The starting design is a 63-residue helical minibinder directed at a response regulator, of which the sequence given here may be a single domain.

Target sequence: MSNSANKVLIVDDDFISLEVLKAMVGQYSVEILTAQSGQEAIDIAMAEKPRLILLDHELPDIDGIDVYCQLADQLGDQIPLVAMVTGHQGDDFAQRCEAAGINKRLHKPVQPIELAELLRIASSVE

Starting binder sequence: SFPPGNFSSADLIEIARRVIRRAAEYPEIVEITVNRLMGFTKSLATKRRLRRMLDDFLRAAAQ

Predicted complex (target, then binder):
Amino acid sequence: MSNSANKVLIVDDDFISLEVLKAMVGQYSVEILTAQSGQEAIDIAMAEKPRLILLDHELPDIDGIDVYCQLADQLGDQIPLVAMVTGHQGDDFAQRCEAAGINKRLHKPVQPIELAELLRIASSVE
Amino acid sequence: SFPPGNFSSADLIEIARRVIRRAAEYPEIVEITVNRLMGFTKSLATKRRLRRMLDDFLRAAAQ
Repeated sequence: MSNSANKVLIVDDDFISLEVLKAMVGQYSVEILTAQSGQEAIDIAMAEKPRLILLDHELPDIDGIDVYCQLADQLGDQIPLVAMVTGHQGDDFAQRCEAAGINKRLHKPVQPIELAELLRIASSVE
Repeated sequence: SFPPGNFSSADLIEIARRVIRRAAEYPEIVEITVNRLMGFTKSLATKRRLRRMLDDFLRAAAQ
């Protein structure tokens, strides 16, 4: 439990999306943490310090960009790798992500090669 | 969140259908996920229905 390199936080309030992504991540030797709201995601990220956060934008309390911004504000340079994992998005979503400093966006369903790359990047952070 | 005791048989069948649709390109993910759905019910009839859906999908994916 002491090695944060082995923790992945999945944030999604949709049961089906969450279960599918849990199954994909579960094929790796990592600890899976889950959150179904933005506030829960922030609380878990602060307490558990995951190396990777797979973050849905559409959450019941605050949106995923707001979650990222609050984490960046509190963690600064220690913010983990965050990938926005979401369904269909409008034209301004990419611009909002870029303005917030979020440069990794994936469409559902996440492909195994994309997940493997994220995990590789997360484990290489020193 | 979805407490395990609150899913009807119809809910679980629809969830399985959506899992198959969303993850069809990854049969191993569908298998893991649908097997977990079987754990959300004590109904043997529902478990058999979910297993049939999974078996049909896996057979088609093996083509």

The binder lays its first two helices against a mostly helical surface. Binder Phe7, Ile15, Leu37 and Phe40 gather around target Phe15, while binder Ile15, Arg18 and Arg22 meet target Ile16. Arg22 also forms a salt bridge with target Asp14 and a hydrogen bond to target Ser17. On binder helix 2, Ile29 and Ile32 cover the area around target Ala23, and Arg36 pairs with target Glu19 close to the like-charged target Lys22. Between the helices, binder Tyr26 rests against target Pro112.

All structures and binding effects described here are computed with a model rather than measured.

## Variant 1

Y26R and F40I together lower predicted affinity. They remove the aromatic rings that meet target Pro112 and Phe15, and the model cannot place the resulting binder reliably. Rings stack well against both proline and phenylalanine, so either loss could matter.

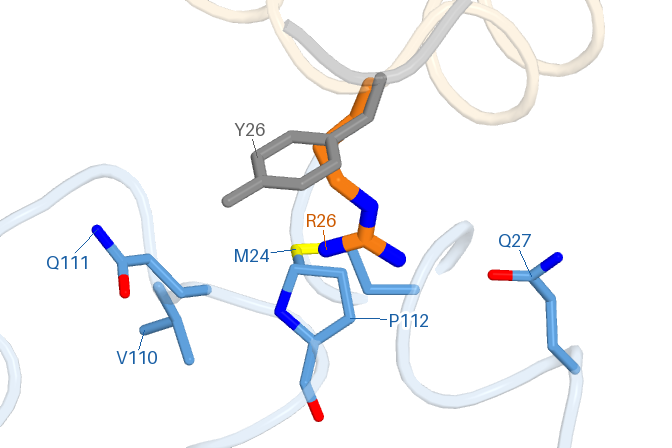
Y26R overlaid on the earlier pose near target Gln111 and Pro112, with the old side chain in gray, the new one in orange and target residues in blue. In every panel, a dashed line is a polar contact in that particular model; the discussion ignores those that don't recur across predictions.

## Variant 2

With R36L, L37P and F40R, predicted binding is weaker than for the starting design. The original residues supply the salt bridge to target Glu19 and part of the cover for target Phe15. No clear binding mode emerges, possibly because proline, lacking a backbone amide hydrogen, disrupts helix 2.

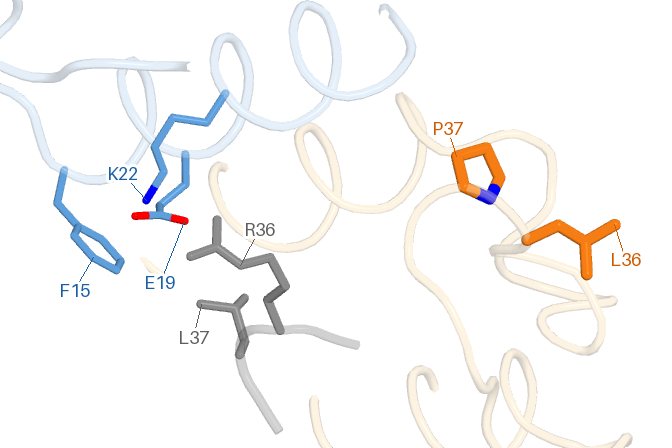
R36L and L37P overlaid on the earlier pose beside target Phe15, Glu19 and Lys22.

## Variant 3

The combination of F2W, I29W and R36V is predicted to be deleterious. Binder Phe2 only grazes target Phe15, whereas Ile29 fits against target Ala23, Met24 and Gln27. Tryptophan may be too large for that site, and valine at 36 cannot form a salt bridge, but the new pose is too uncertain to test either idea.

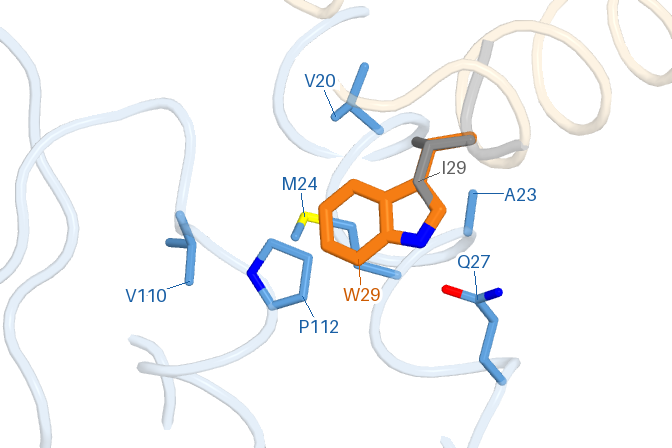
I29W overlaid on the earlier pose among target Ala23, Met24, Gln27 and Pro112.

## Variant 4

Y26F, I32V and R36Q give a poorer predicted binder. The replacements remove a hydroxyl from the ring beside target Pro112, shorten the side chain on target Ala23 and neutralize the partner of target Glu19. Each is chemically modest, and without a dependable pose the cause remains open.

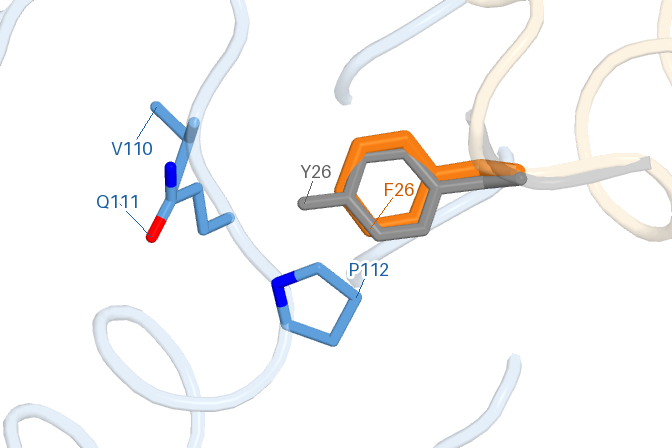
Y26F overlaid on the earlier pose next to target Val110, Gln111 and Pro112.

## Variant 5

A binder carrying I15T, V19G and Y26L is less likely to bind, by the model. Threonine offers less nonpolar surface than Ile15 presents to target Phe15 and Ile16, and leucine removes the ring at target Pro112. Binder Val19 makes little contact, but glycine there may loosen helix 1. The variant's own contacts cannot be assigned with confidence.

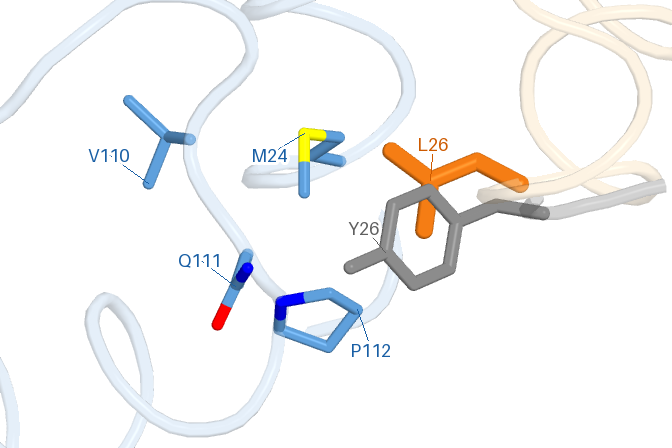
Y26L overlaid on the earlier pose near target Met24, Gln111 and Pro112.

## Variant 6

F7Y and V19I raise predicted affinity above that of the starting design. Binder Tyr7 keeps the contact with target Phe15, and Ile19, like valine, only brushes target Ile16 and Val20. Elsewhere, binder Pro4 comes to rest on target Gln36. These small differences do not clearly explain the gain. Both replacements are carried forward in the best design so far.

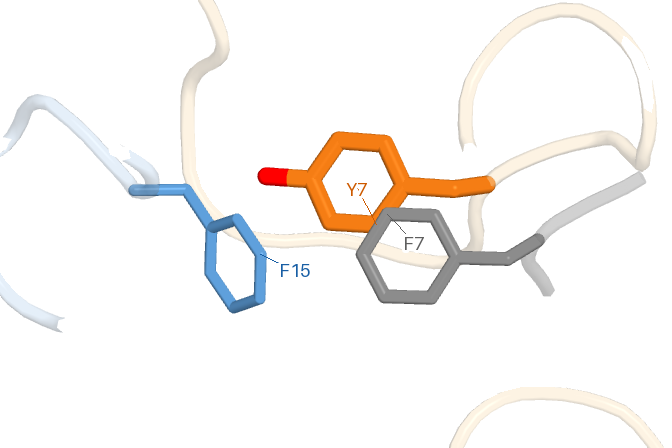
F7Y beside target Phe15.

## Variant 7

Adding S1N while making the reversion I19V weakens predicted binding. Both old contacts are marginal, Ser1 with target Asp14 and Ile19 with target Ile16 and Val20, and the variant has no reliable placement. The larger side chain at 19 may help in this background, although the contacts do not show how.

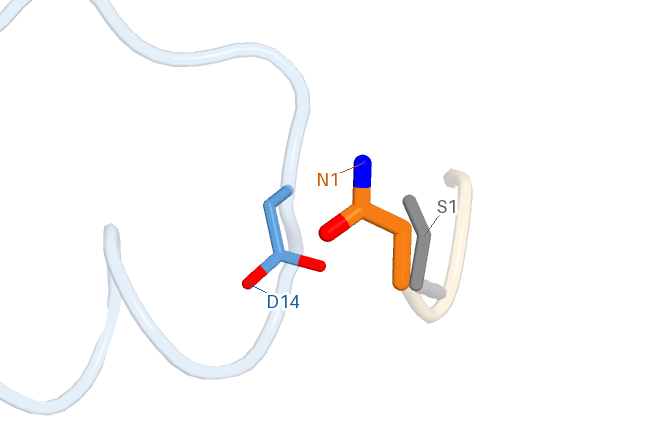
S1N near target Asp14.

## Variant 8

Paired instead with Y7L, S1N leaves predicted affinity about the same. Binder Asn1 lightly touches target Asp13 and Asp14, Leu7 has no steady partner, and Pro4 leaves target Gln36. The contacts made by Tyr7 and Pro4 thus appear dispensable, and I19V becomes the likelier cause of the preceding loss. Variant 6 remains the best design so far.

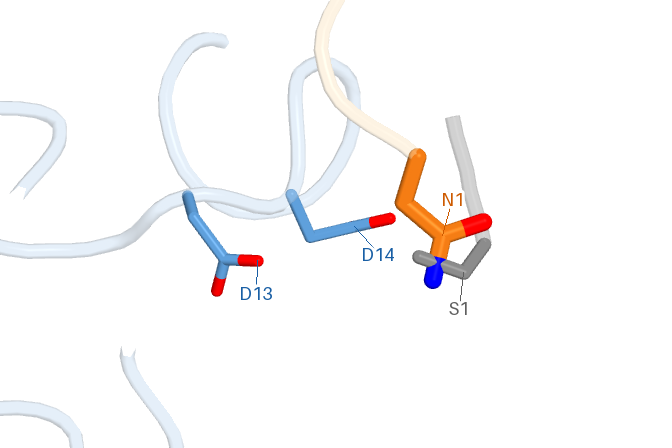
S1N beside target Asp13 and Asp14.

## Variant 9

R36Y, F40K and D55E make predicted binding much stronger. Binder Arg36 had paired with target Glu19 at the price of sitting near target Lys22; Tyr36 instead lies against target Lys22 and Ala23. A neutral ring plausibly relieves the repulsion while using the nonpolar part of the lysine side chain. Lys40 gives up the contact with target Phe15, and position 55, on helix 3, has no steady target contact before or after.

The whole binder also shifts. Tyr7 gains a hydrogen bond to target Glu19, and Tyr26 reaches target Pro109 and Gln111, while Phe2 and Ile15 leave target Ile16 and Pro4 leaves target Gln36. The gain cannot be assigned to one replacement, and all three are carried forward.

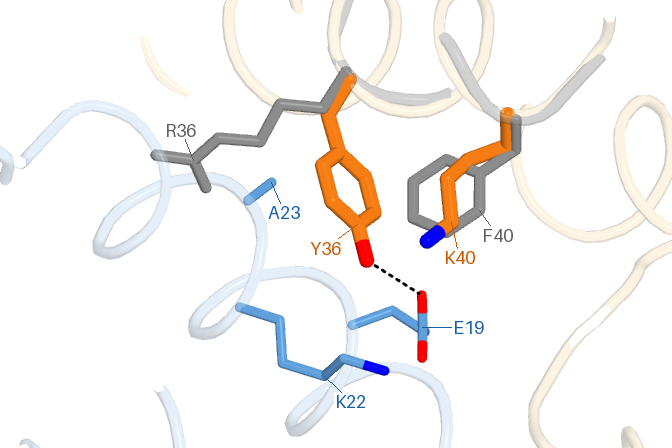
R36Y and F40K with target Glu19, Lys22 and Ala23, the old binder overlaid on the new pose.

## Variant 10

The reversions Y7F and E55D are predicted to be neutral. Binder Phe7 still meets target Phe15 but loses the contact and hydrogen bond with target Glu19, and Asp55 has no steady partner. Neither that bond nor Glu55 seems essential, which points to position 36, position 40 or both as the source of the preceding gain. Variant 9 is retained.

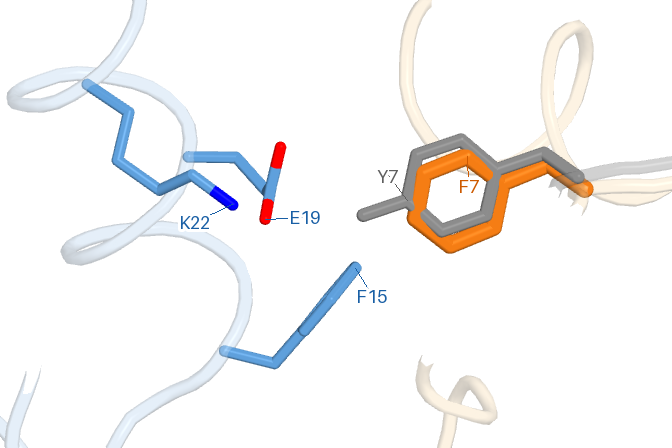
Y7F near target Phe15, Glu19 and Lys22.

## Variant 11

Predicted affinity is far lower with R22W and I29Y. Tryptophan cannot reproduce the salt bridge from binder Arg22 to target Asp14, and tyrosine may crowd the site that Ile29 now fills among target Met24, Pro109, Gln111 and Pro112. Either could explain why the model finds no convincing arrangement.

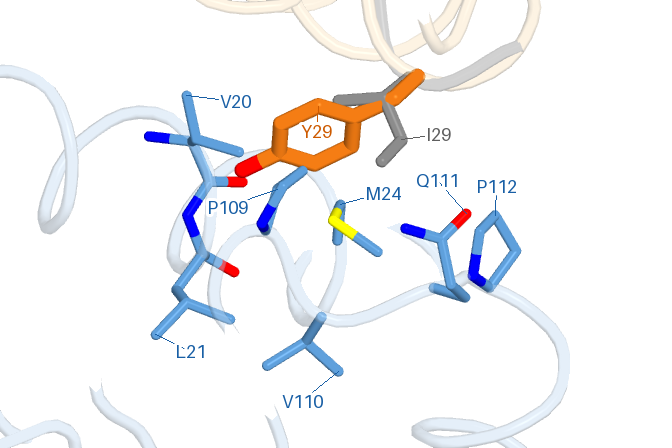
I29Y overlaid on the earlier pose among target Met24, Pro109, Gln111 and Pro112.

## Variant 12

Y36R with K40L yields a much poorer predicted binder. The ring against target Lys22 and Ala23 gives way to a positive charge again, and the pose becomes uncertain. Because binder Lys40 has no steady contact to lose, position 36 is the likelier cause, though it is not tested alone.

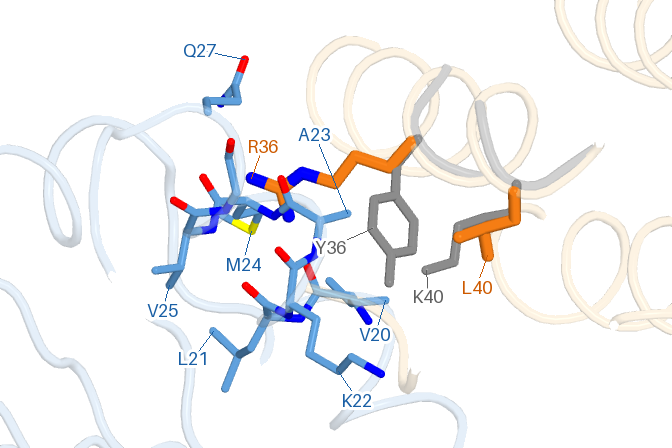
Y36R and K40L overlaid on the earlier pose along the target stretch from Val20 to Gln27.

## Variant 13

By the model, Y7V and I19W make the design much less likely to bind. Valine probably cannot reproduce the contacts of Tyr7 with target Phe15 and Glu19, but this position has already accepted other residues. Suspicion falls more on tryptophan, which may not fit where binder Ile19 now meets target Val20. No trustworthy pose is available to confirm this.

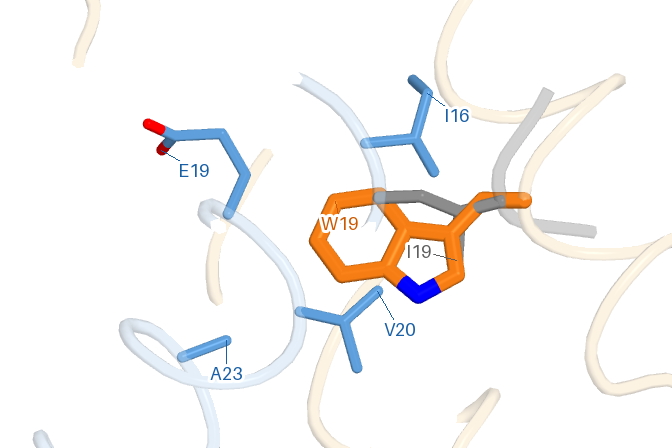
I19W near target Ile16, Glu19, Val20 and Ala23.

## Variant 14

F2D and I19H are predicted to be strongly deleterious. Binder Phe2 and Ile19 make nonpolar contacts with target Phe15 and Val20, respectively, and the variant has no well-defined binding mode. Charged or polar groups are plausibly poor partners for these surfaces, since burying them costs their interactions with water.

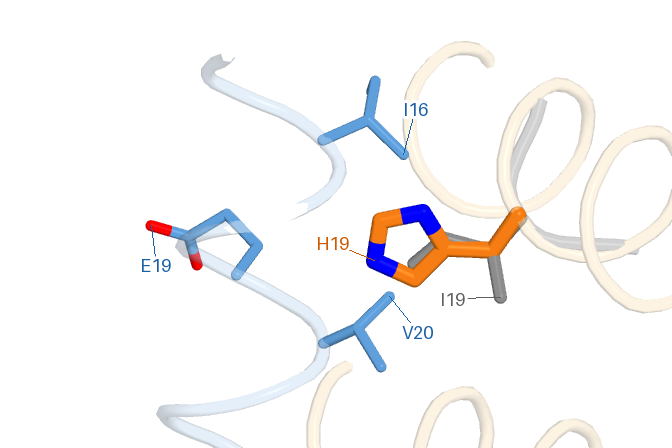
I19H near target Ile16, Glu19 and Val20.

## Variant 15

Predicted binding is essentially unchanged by F2W and Y7R. Binder Trp2 preserves an aromatic contact with target Phe15, and Arg7 also lies against that ring, although the interactions with target Glu19 are lost. Both positions are in a loop, which may help them accommodate different shapes. Neither replacement is kept.

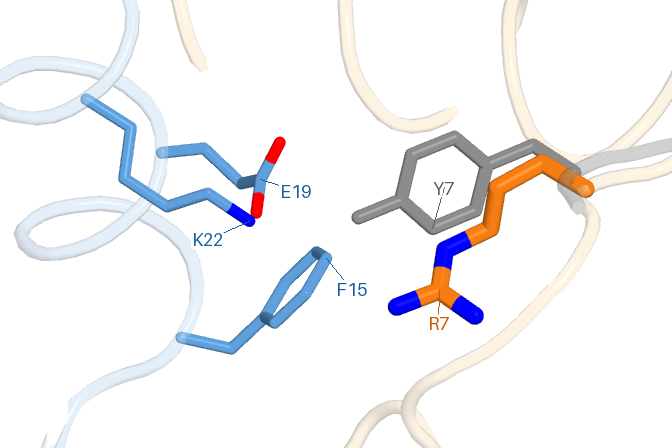
Y7R beside target Phe15, Glu19 and Lys22.

## Variant 16

Together, F2D, R18E and Y36V sharply lower predicted affinity. Binder Asp2 loses hold of target Phe15, while Glu18 still meets target Ile16. Val36 reaches target Ala23 but no longer target Lys22, and binder Ile32 also loses its contact with that alanine. Reduced nonpolar contact is a plausible explanation, and the added negative charge may also be unwelcome on this acidic target.

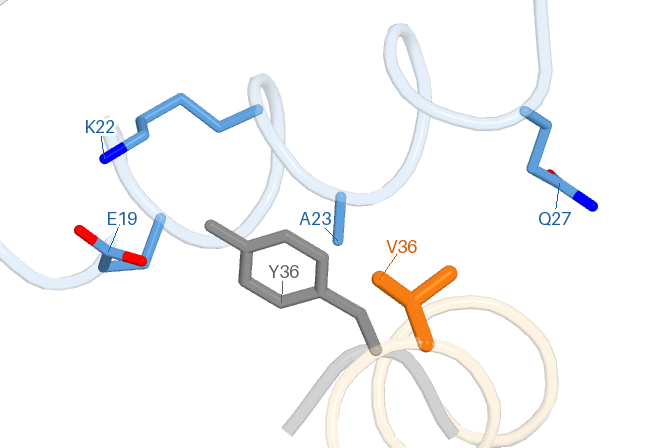
Y36V with target Glu19, Lys22, Ala23 and Gln27.

## Variant 17

I19V and A23L give a better predicted binder than variant 9. Binder Ala23 has no steady target contact, whereas Leu23 extends from the loop between the helices to target Val20 and Pro109. Val19 retreats to a glancing contact with target Ile16 and Val20. The leucine probably more than makes up for this by bridging two nonpolar parts of the target, although its effect is not isolated. Both replacements are carried forward.

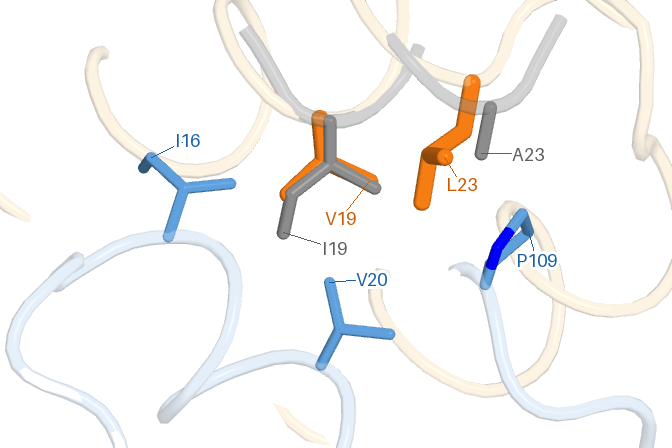
I19V and A23L beside target Ile16, Val20 and Pro109.

## Variant 18

With Y7L and I15M, predicted affinity is about level with the best design so far. Binder Leu7 keeps target Phe15 but loses target Glu19. Met15 adds target Ile16 and Glu19 to the Phe15 contact made by isoleucine, and Tyr36 gains a hydrogen bond to target Glu19. Gains and losses may offset each other, and the replacements are not adopted.

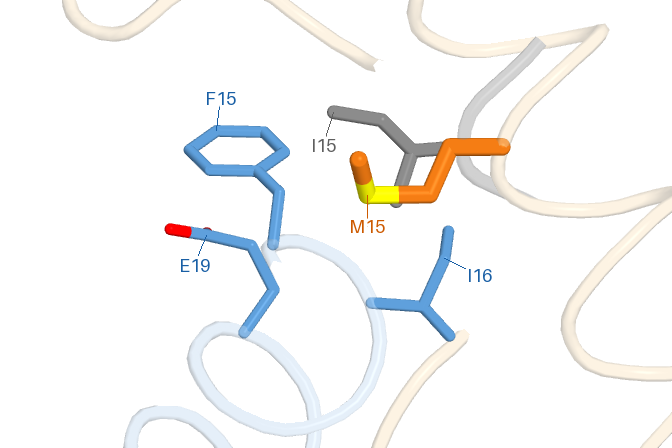
I15M among target Phe15, Ile16 and Glu19.

## Final design and target preferences

The best design overall is variant 17, whose predicted binding is far stronger than that of the starting design and whose interface is modelled with confidence. It carries F7Y, A23L, R36Y, F40K and D55E, with position 19 back at valine.

Final binder sequence: SFPPGNYSSADLIEIARRVIRRLAEYPEIVEITVNYLMGKTKSLATKRRLRRMLEDFLRAAAQ

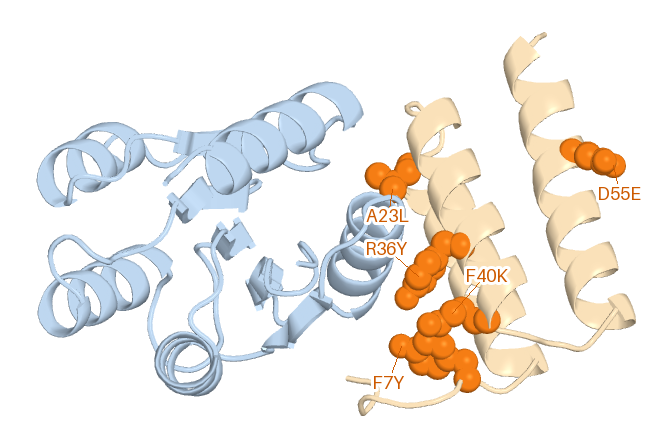
The final complex, with the target in pale blue, the binder in pale orange and side chains that differ from the start as orange spheres.

The predictions favor a largely nonpolar binder face that covers the target helix from Phe15 to Gln27 and reaches the target segment from Pro109 to Pro112. At its center, medium-sized aliphatic side chains appear suitable: Leu23 on target Val20 and Pro109, Ile29 on target Met24 and both prolines, and Ile32 on target Ala23, Met24 and Gln27. Binder Thr33 adds contact with target Val20 and Ala23, while Tyr26 and Glu28 flank the target's proline-containing segment.

The favored designs also place an uncharged aromatic residue, Tyr36, against target Lys22 and Ala23, and keep the positive Arg22 paired with target Asp14. Binder Ile15 and Arg18 cover target Phe15 and Ile16, respectively. Binder position 7 accepts varied side chains, and position 55 accepts either acidic residue.

Because replacements were made in groups, the features to avoid are inferences. On the binder, the predictions disfavor arginine or a small side chain at 36, bulky rings at 19, 22 or 29, aspartate at 2, loss of the aromatic ring at 26, and proline or glycine within the contacting helices.